Nanobody substitutions against an HNH endonuclease

The nanobody covers a mostly helical surface of an HNH endonuclease, where acidic side chains and a short loop lie beside a hydrophobic patch and an arginine. All structures and binding effects described here are predicted by computation, and none has been measured.

Target, possibly one domain of the enzyme: MKSVIGVYLDNSDFFYHRARFLDAIEMIESGFKEYRLAHDDLEALQGNSVFTLQAKALCKSRIDIASKKIERGMSWLRTAEINMGQWYGENLENKRTFVNVENLKDY

Starting nanobody: QVQLVESGGGLVQAGGSLRLSCTASGYTLSRFIVAWYRQAPGKERELVAAILSDSATLYADSVKGRFTISRDNTKNTVSLQMDSLKPEDTAVYYCNAARYNPETNEYEDFWGQGTQVTVSS

Residues are numbered sequentially along each chain, without an antibody numbering scheme. The target's helices contribute D40, D41, E43, A44, F51, Q54, A55, L58 and R62, and its loop adds L45 and Q46. Every substitution is in the binder. Each variant is made from and compared with the parent, the best design up to that point.

1. Q: What does S53T+Y107N do? In CDR2, S53 hydrogen-bonds to target D41 and R62. In CDR3, Y107 hydrogen-bonds to the target's E43 backbone and lies against A44 and Q46. A: Computed binding is essentially unchanged, and the parent stays. T53 keeps the bonds to D41 but loses R62, N107 only grazes the target, and binder Y100 gains contact with D40. The pair seems tolerated, although opposing effects could be cancelling.

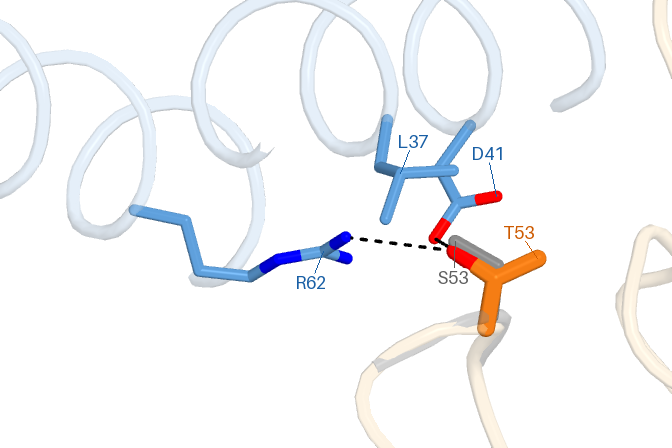
S53T is shown with target L37, D41 and R62, with the old side chain gray, the new one orange and target residues blue. In every panel, a dashed line is a polar contact in that particular model; a bond that most other predictions lack is treated as absent in the text.

2. Q: How does Y107F fare, removing the hydroxyl from the tyrosine that meets target E43, A44 and Q46? A: It is computed to be unfavorable and is dropped. The variant cannot be placed on the target with confidence. A wholly nonpolar ring may suit this polar edge poorly, whereas the asparagine in variant 1 can still interact with water.

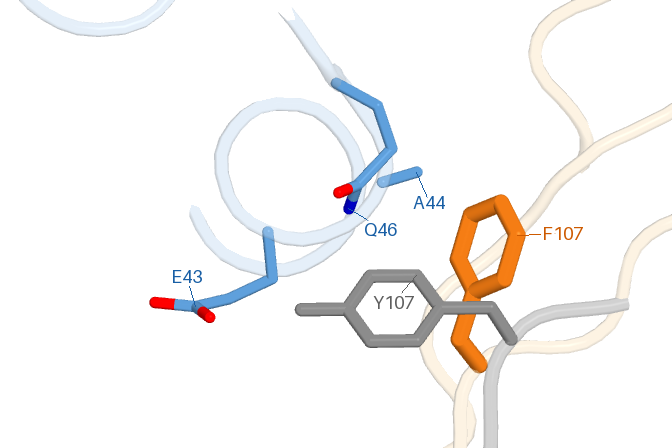
Y107F is shown beside target E43, A44 and Q46.

3. Q: What follows from R99S+Y107D in CDR3? R99 only brushes target A44, while Y107 bonds to the E43 backbone. A: Computed binding goes down, no reliable pose emerges, and the parent stays. Removing a positive charge and adding a negative one could be costly near the target's acidic residues, but neither substitution can be blamed individually.

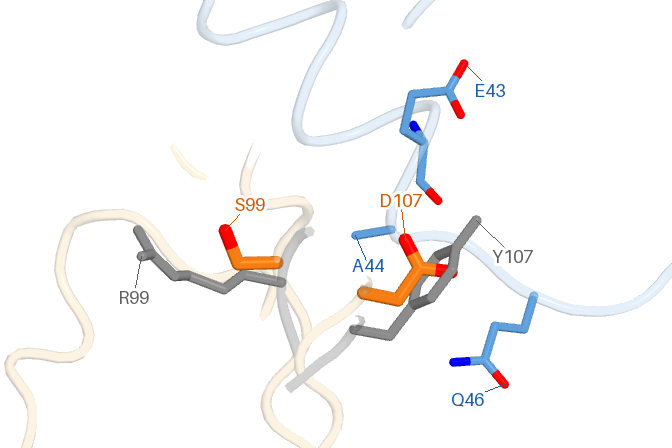
R99S+Y107D is shown with target E43, A44 and Q46.

4. Q: What about L58K? Binder L58, in CDR2, rests against target F51, Q54, A55 and the target's own L58. A: The substitution is computed to be unfavorable and is not kept. Its binding geometry is uncertain. Lysine probably brings a charge into a largely hydrophobic patch with no acidic partner to offset it.

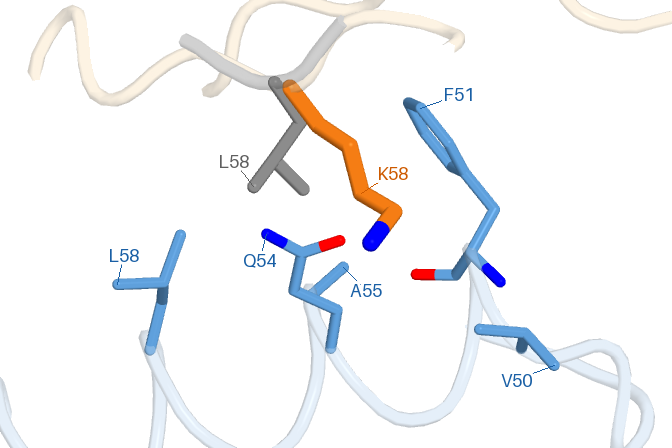
L58K, laid onto the parent's pose, is shown with target F51, Q54, A55 and L58.

5. Q: And L58I, at the same contact with target F51, Q54, A55 and L58? A: Computed binding holds about level, so leucine stays. Isoleucine reaches the same target residues, suggesting that the patch accepts a differently branched hydrocarbon of equal size.

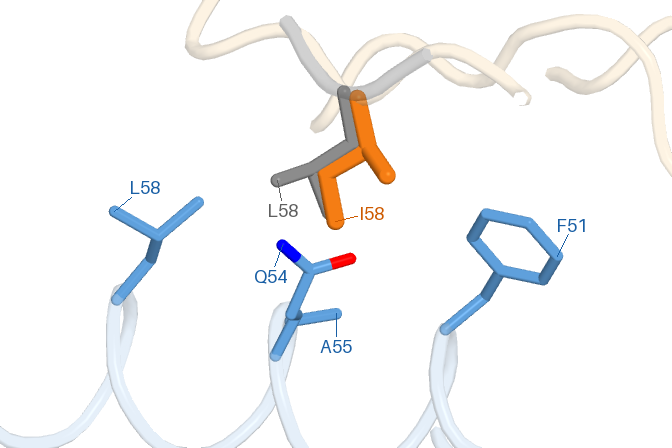
L58I is shown against target F51, Q54, A55 and L58.

6. Q: What happens with A56S, at a CDR2 alanine that makes no steady contact with the target? A: Computed binding goes up, and this variant becomes the parent. S56 lightly touches target L58 and R62. Binder L52 gains contact with target L58, while Y107 loses its contact with Q46. Serine may help settle the CDR2 loop, as its own slight contacts explain little.

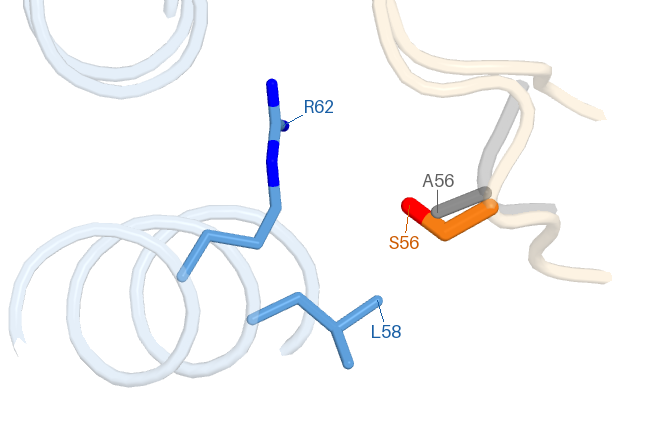
A56S is shown near target L58 and R62.

7. Q: How does E103D compare, shortening a CDR3 side chain that has no lasting target contact? A: There is no clear change in computed binding, and the substitution is not adopted here. D103 also stays clear of the target, although Y107 regains Q46. Keeping the same charge outside the interface plausibly matters little.

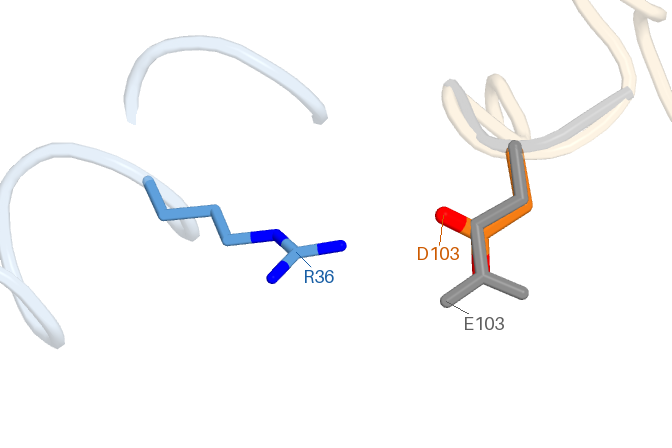
E103D is shown with target R36.

8. Q: What is the effect of L58R+Y59F? Binder L58 covers the patch around target F51, which the neighboring Y59 only skims. A: Computed binding goes down sharply, leaving no trustworthy pose, and the parent stays. Given the lysine result, a charged arginine on that patch is the likelier cause, but a contribution from Y59F cannot be excluded.

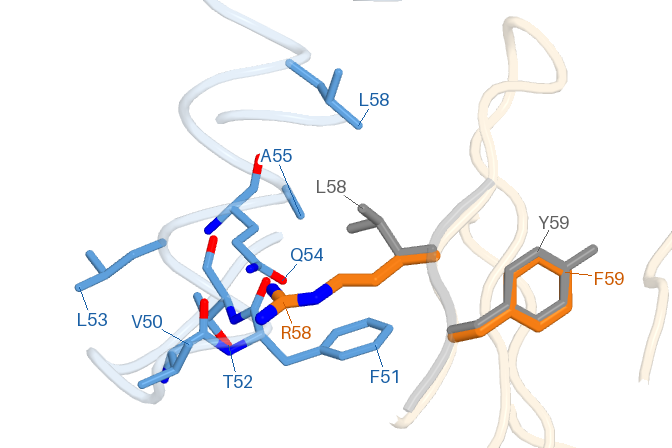
L58R+Y59F, laid onto the parent's pose, is shown with target residues including F51, Q54, A55 and L58.

9. Q: Where does L52E+S53D lead? In CDR2, L52 leans on target L58, and S53 hydrogen-bonds to D41 and R62. A: The pair is computed to be strongly unfavorable and is discarded. No dependable pose is found. The new carboxylates would lie near target D41, so repulsion is plausible despite the nearby R62, as is the loss of hydrophobic contact. Their separate shares are unknown.

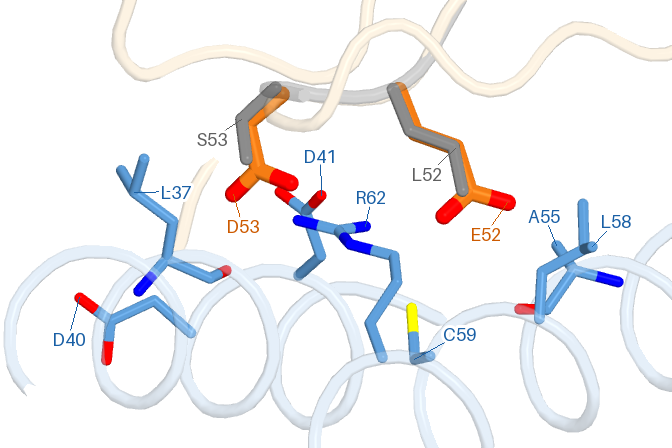
L52E+S53D, laid onto the parent's pose, is shown with target residues including D41, L58 and R62.

10. Q: What does L52F make of the leucine's contact with target L58? A: Computed binding stays about where it was, and the parent is retained. F52 spreads across target D41, A55, L58 and C59. There appears to be room for a ring, but the wider contact brings no predicted gain.

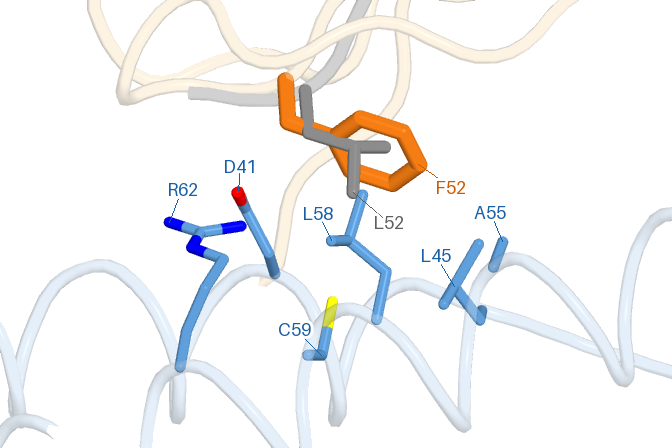
L52F is shown with target residues including D41, A55, L58 and C59.

11. Q: What comes of S53G, removing the side chain of the serine bonded to target D41 and R62? A: Computed binding falls steeply, so serine stays. The variant has no well-defined pose. Glycine lacks the hydroxyl that serine and threonine can both offer to D41, and it may also loosen the loop.

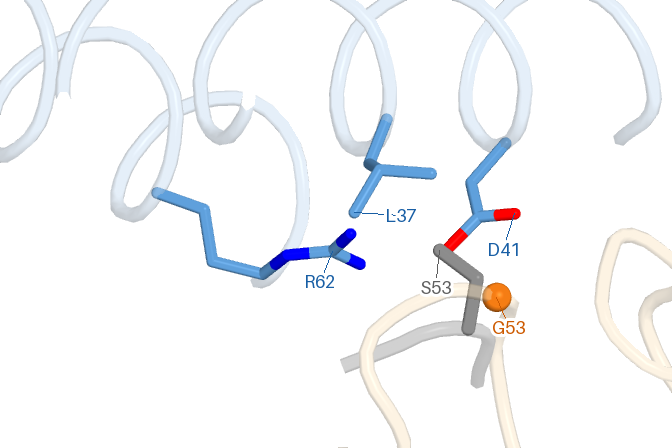
S53G is shown with target L37, D41 and R62.

12. Q: How does L58N fare in place of the leucine lying on target F51, Q54, A55 and L58? A: It is computed to be very unfavorable and is set aside, with no secure placement on the target. Asparagine is uncharged and close to leucine in size, which suggests that polarity is enough to spoil this contact.

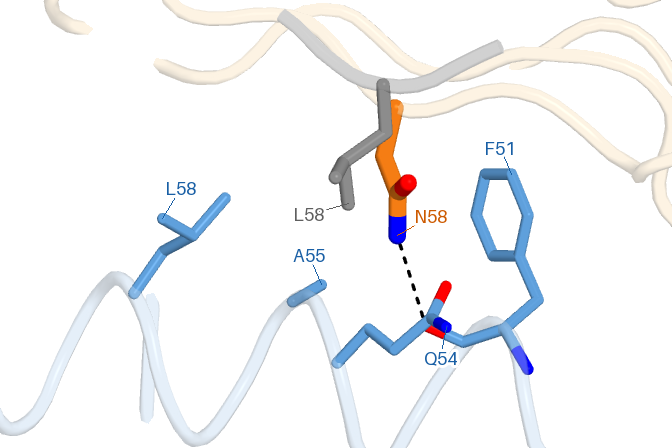
L58N is shown against target F51, Q54, A55 and L58.

13. Q: What about S56G, at the serine that lightly touches target L58 and R62? A: A large drop in computed binding follows, and S56 stays. The pose becomes uncertain. Lost contacts hardly explain this, since the original alanine had no steady ones. Glycine may instead make CDR2 too flexible to hold its interface residues in place.

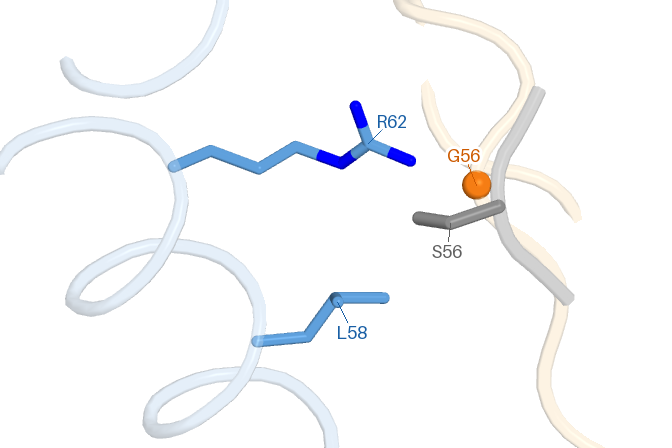
S56G is shown near target L58 and R62.

14. Q: What does I33V do to the CDR1 residue that sits against target D41 and L45? A: Computed binding goes down, and isoleucine is kept. V33 still meets D41 but no longer reaches L45. Binder Y100 also loses A44, while Y107 regains Q46. Isoleucine's extra carbon probably helps fill the space beside L45.

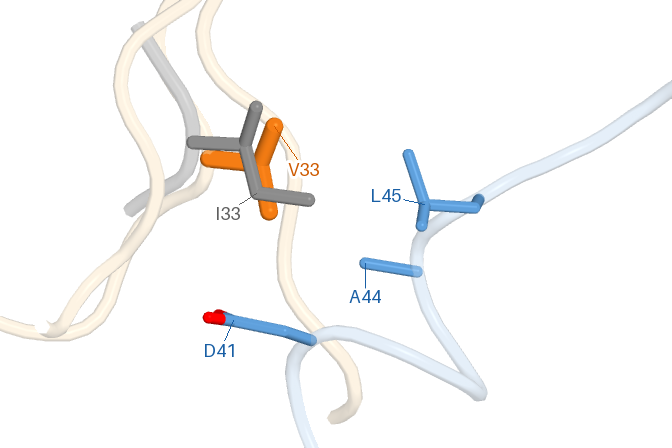
I33V is shown with target D41, A44 and L45.

15. Q: What results from L58D, at the leucine covering the patch around target F51? A: This is computed to be highly unfavorable, no convincing pose is found, and the parent stays. Burying a carboxylate would cost it its water. With lysine and asparagine also disfavored, the site appears to need a hydrophobic side chain.

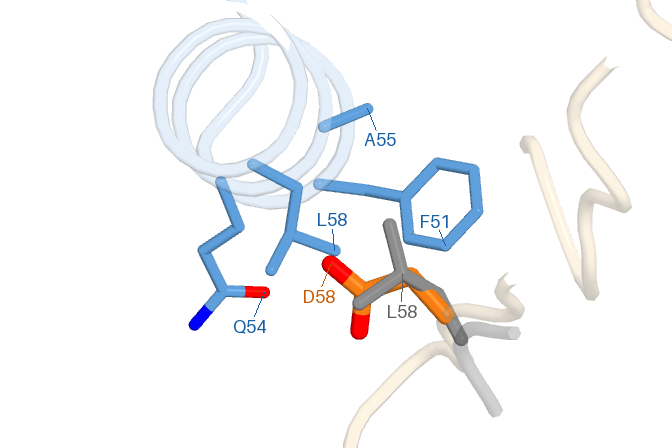
L58D is shown against target F51, Q54, A55 and L58.

16. Q: How does D54Q compare? Binder D54, in CDR2, forms a salt bridge with target R62, but also lies near the like charge of D41. A: Computed binding goes down by a wide margin, so aspartate stays. The variant cannot be positioned reliably. Glutamine is neutral and longer, and losing the salt bridge probably outweighs any relief from repulsion.

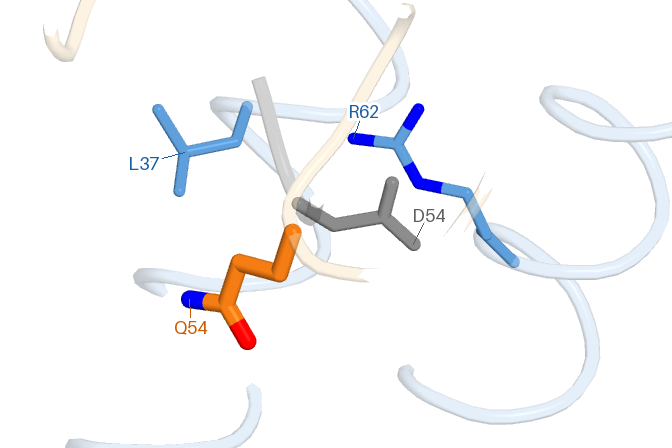
D54Q, laid onto the parent's pose, is shown with target L37 and R62.

17. Q: What happens with E103D+Y107H? E103 has no steady target contact, and in this parent Y107 rests only on target A44. A: The pair is computed to be favorable, and both substitutions pass into the new parent. H107 hydrogen-bonds to the target's E43 backbone and to Q46, while D103 remains out of contact. Since E103D alone made no clear difference, histidine is the likely source of the gain, its polar ring suiting this edge.

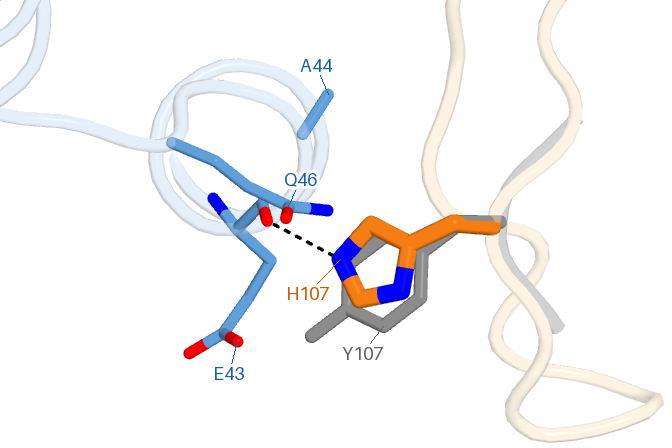
Y107H is shown with target E43, A44 and Q46.

18. Q: What is the effect of A98F, at a CDR3 alanine that just grazes target A44? A: Computed binding goes up, making this variant the parent. F98 lies against both A44 and L45. The ring probably fills space that alanine left open and covers more of the target's nonpolar surface.

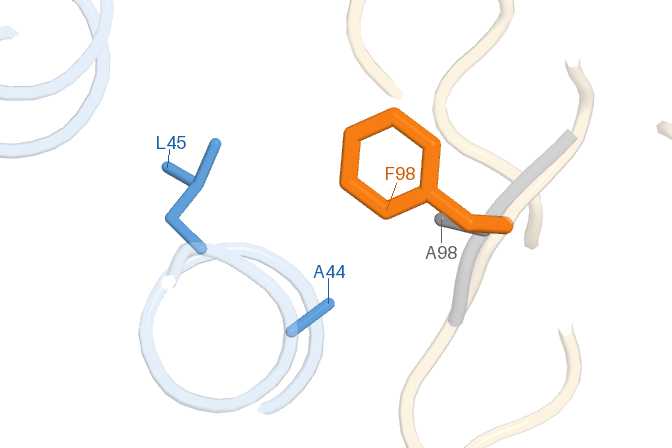
A98F is shown with target A44 and L45.

19. Q: How does L52N+Y59W fare? Binder L52 contacts target L58, while Y59 has no steady target contact in this parent. A: Computed binding drops heavily, and the parent stays. The pose is unresolved. Asparagine may be too polar for a site that accepts leucine and phenylalanine, or tryptophan may disturb the loop, and the two effects cannot be separated.

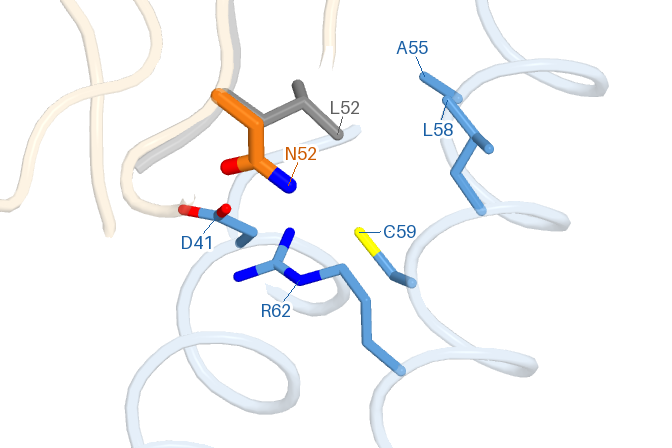
L52N, laid onto the parent's pose, is shown with target residues including D41, A55 and L58.

The best design overall is variant 18, carrying A56S+A98F+E103D+Y107H. Its computed binding is far better than that of the starting nanobody, and its interface is predicted with moderate confidence. In this model, H107 keeps the hydrogen bond to target Q46 but not the one to E43, and binder P102 contacts target D40.

Final nanobody: QVQLVESGGGLVQAGGSLRLSCTASGYTLSRFIVAWYRQAPGKERELVAAILSDSSTLYADSVKGRFTISRDNTKNTVSLQMDSLKPEDTAVYYCNAFRYNPDTNEHEDFWGQGTQVTVSS

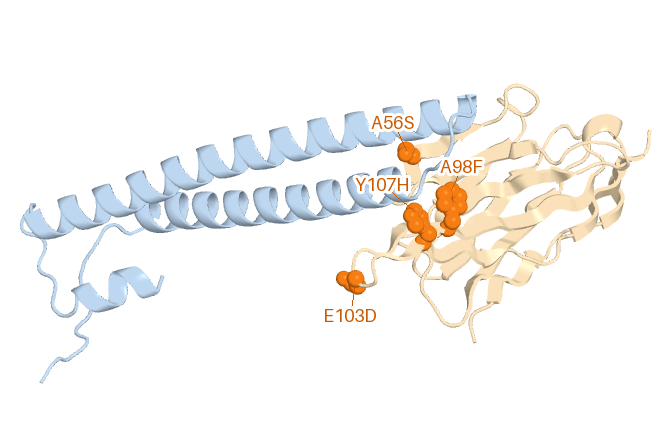
The whole final complex is shown with the target pale blue, the binder pale orange and the side chains that differ from the start as orange spheres.

What does this target want from a binder? The predictions favor hydrophobic cover in two places. The patch around target F51, A55 and L58 takes leucine or isoleucine at binder position 58 and leucine or phenylalanine at 52, alongside the untested framework L47 and CDR2 A50. The surface around target A44 and L45 favors isoleucine at binder position 33 and phenylalanine at 98, next to Y100.

For the polar contacts, the predictions favor a hydroxyl at binder position 53 facing target D41, aspartate at 54 paired with target R62, and histidine at 107 reaching target Q46. Serine is the preferred residue among those tried at 56, while 103 accepts either acidic residue.

They disfavor polar or charged side chains at binder position 58, glycine at 53 or 56, valine at 33, glutamine at 54 and phenylalanine at 107. Polar residues at 52 and added negative charge near the target's acidic residues also look risky, although that evidence comes only from paired substitutions.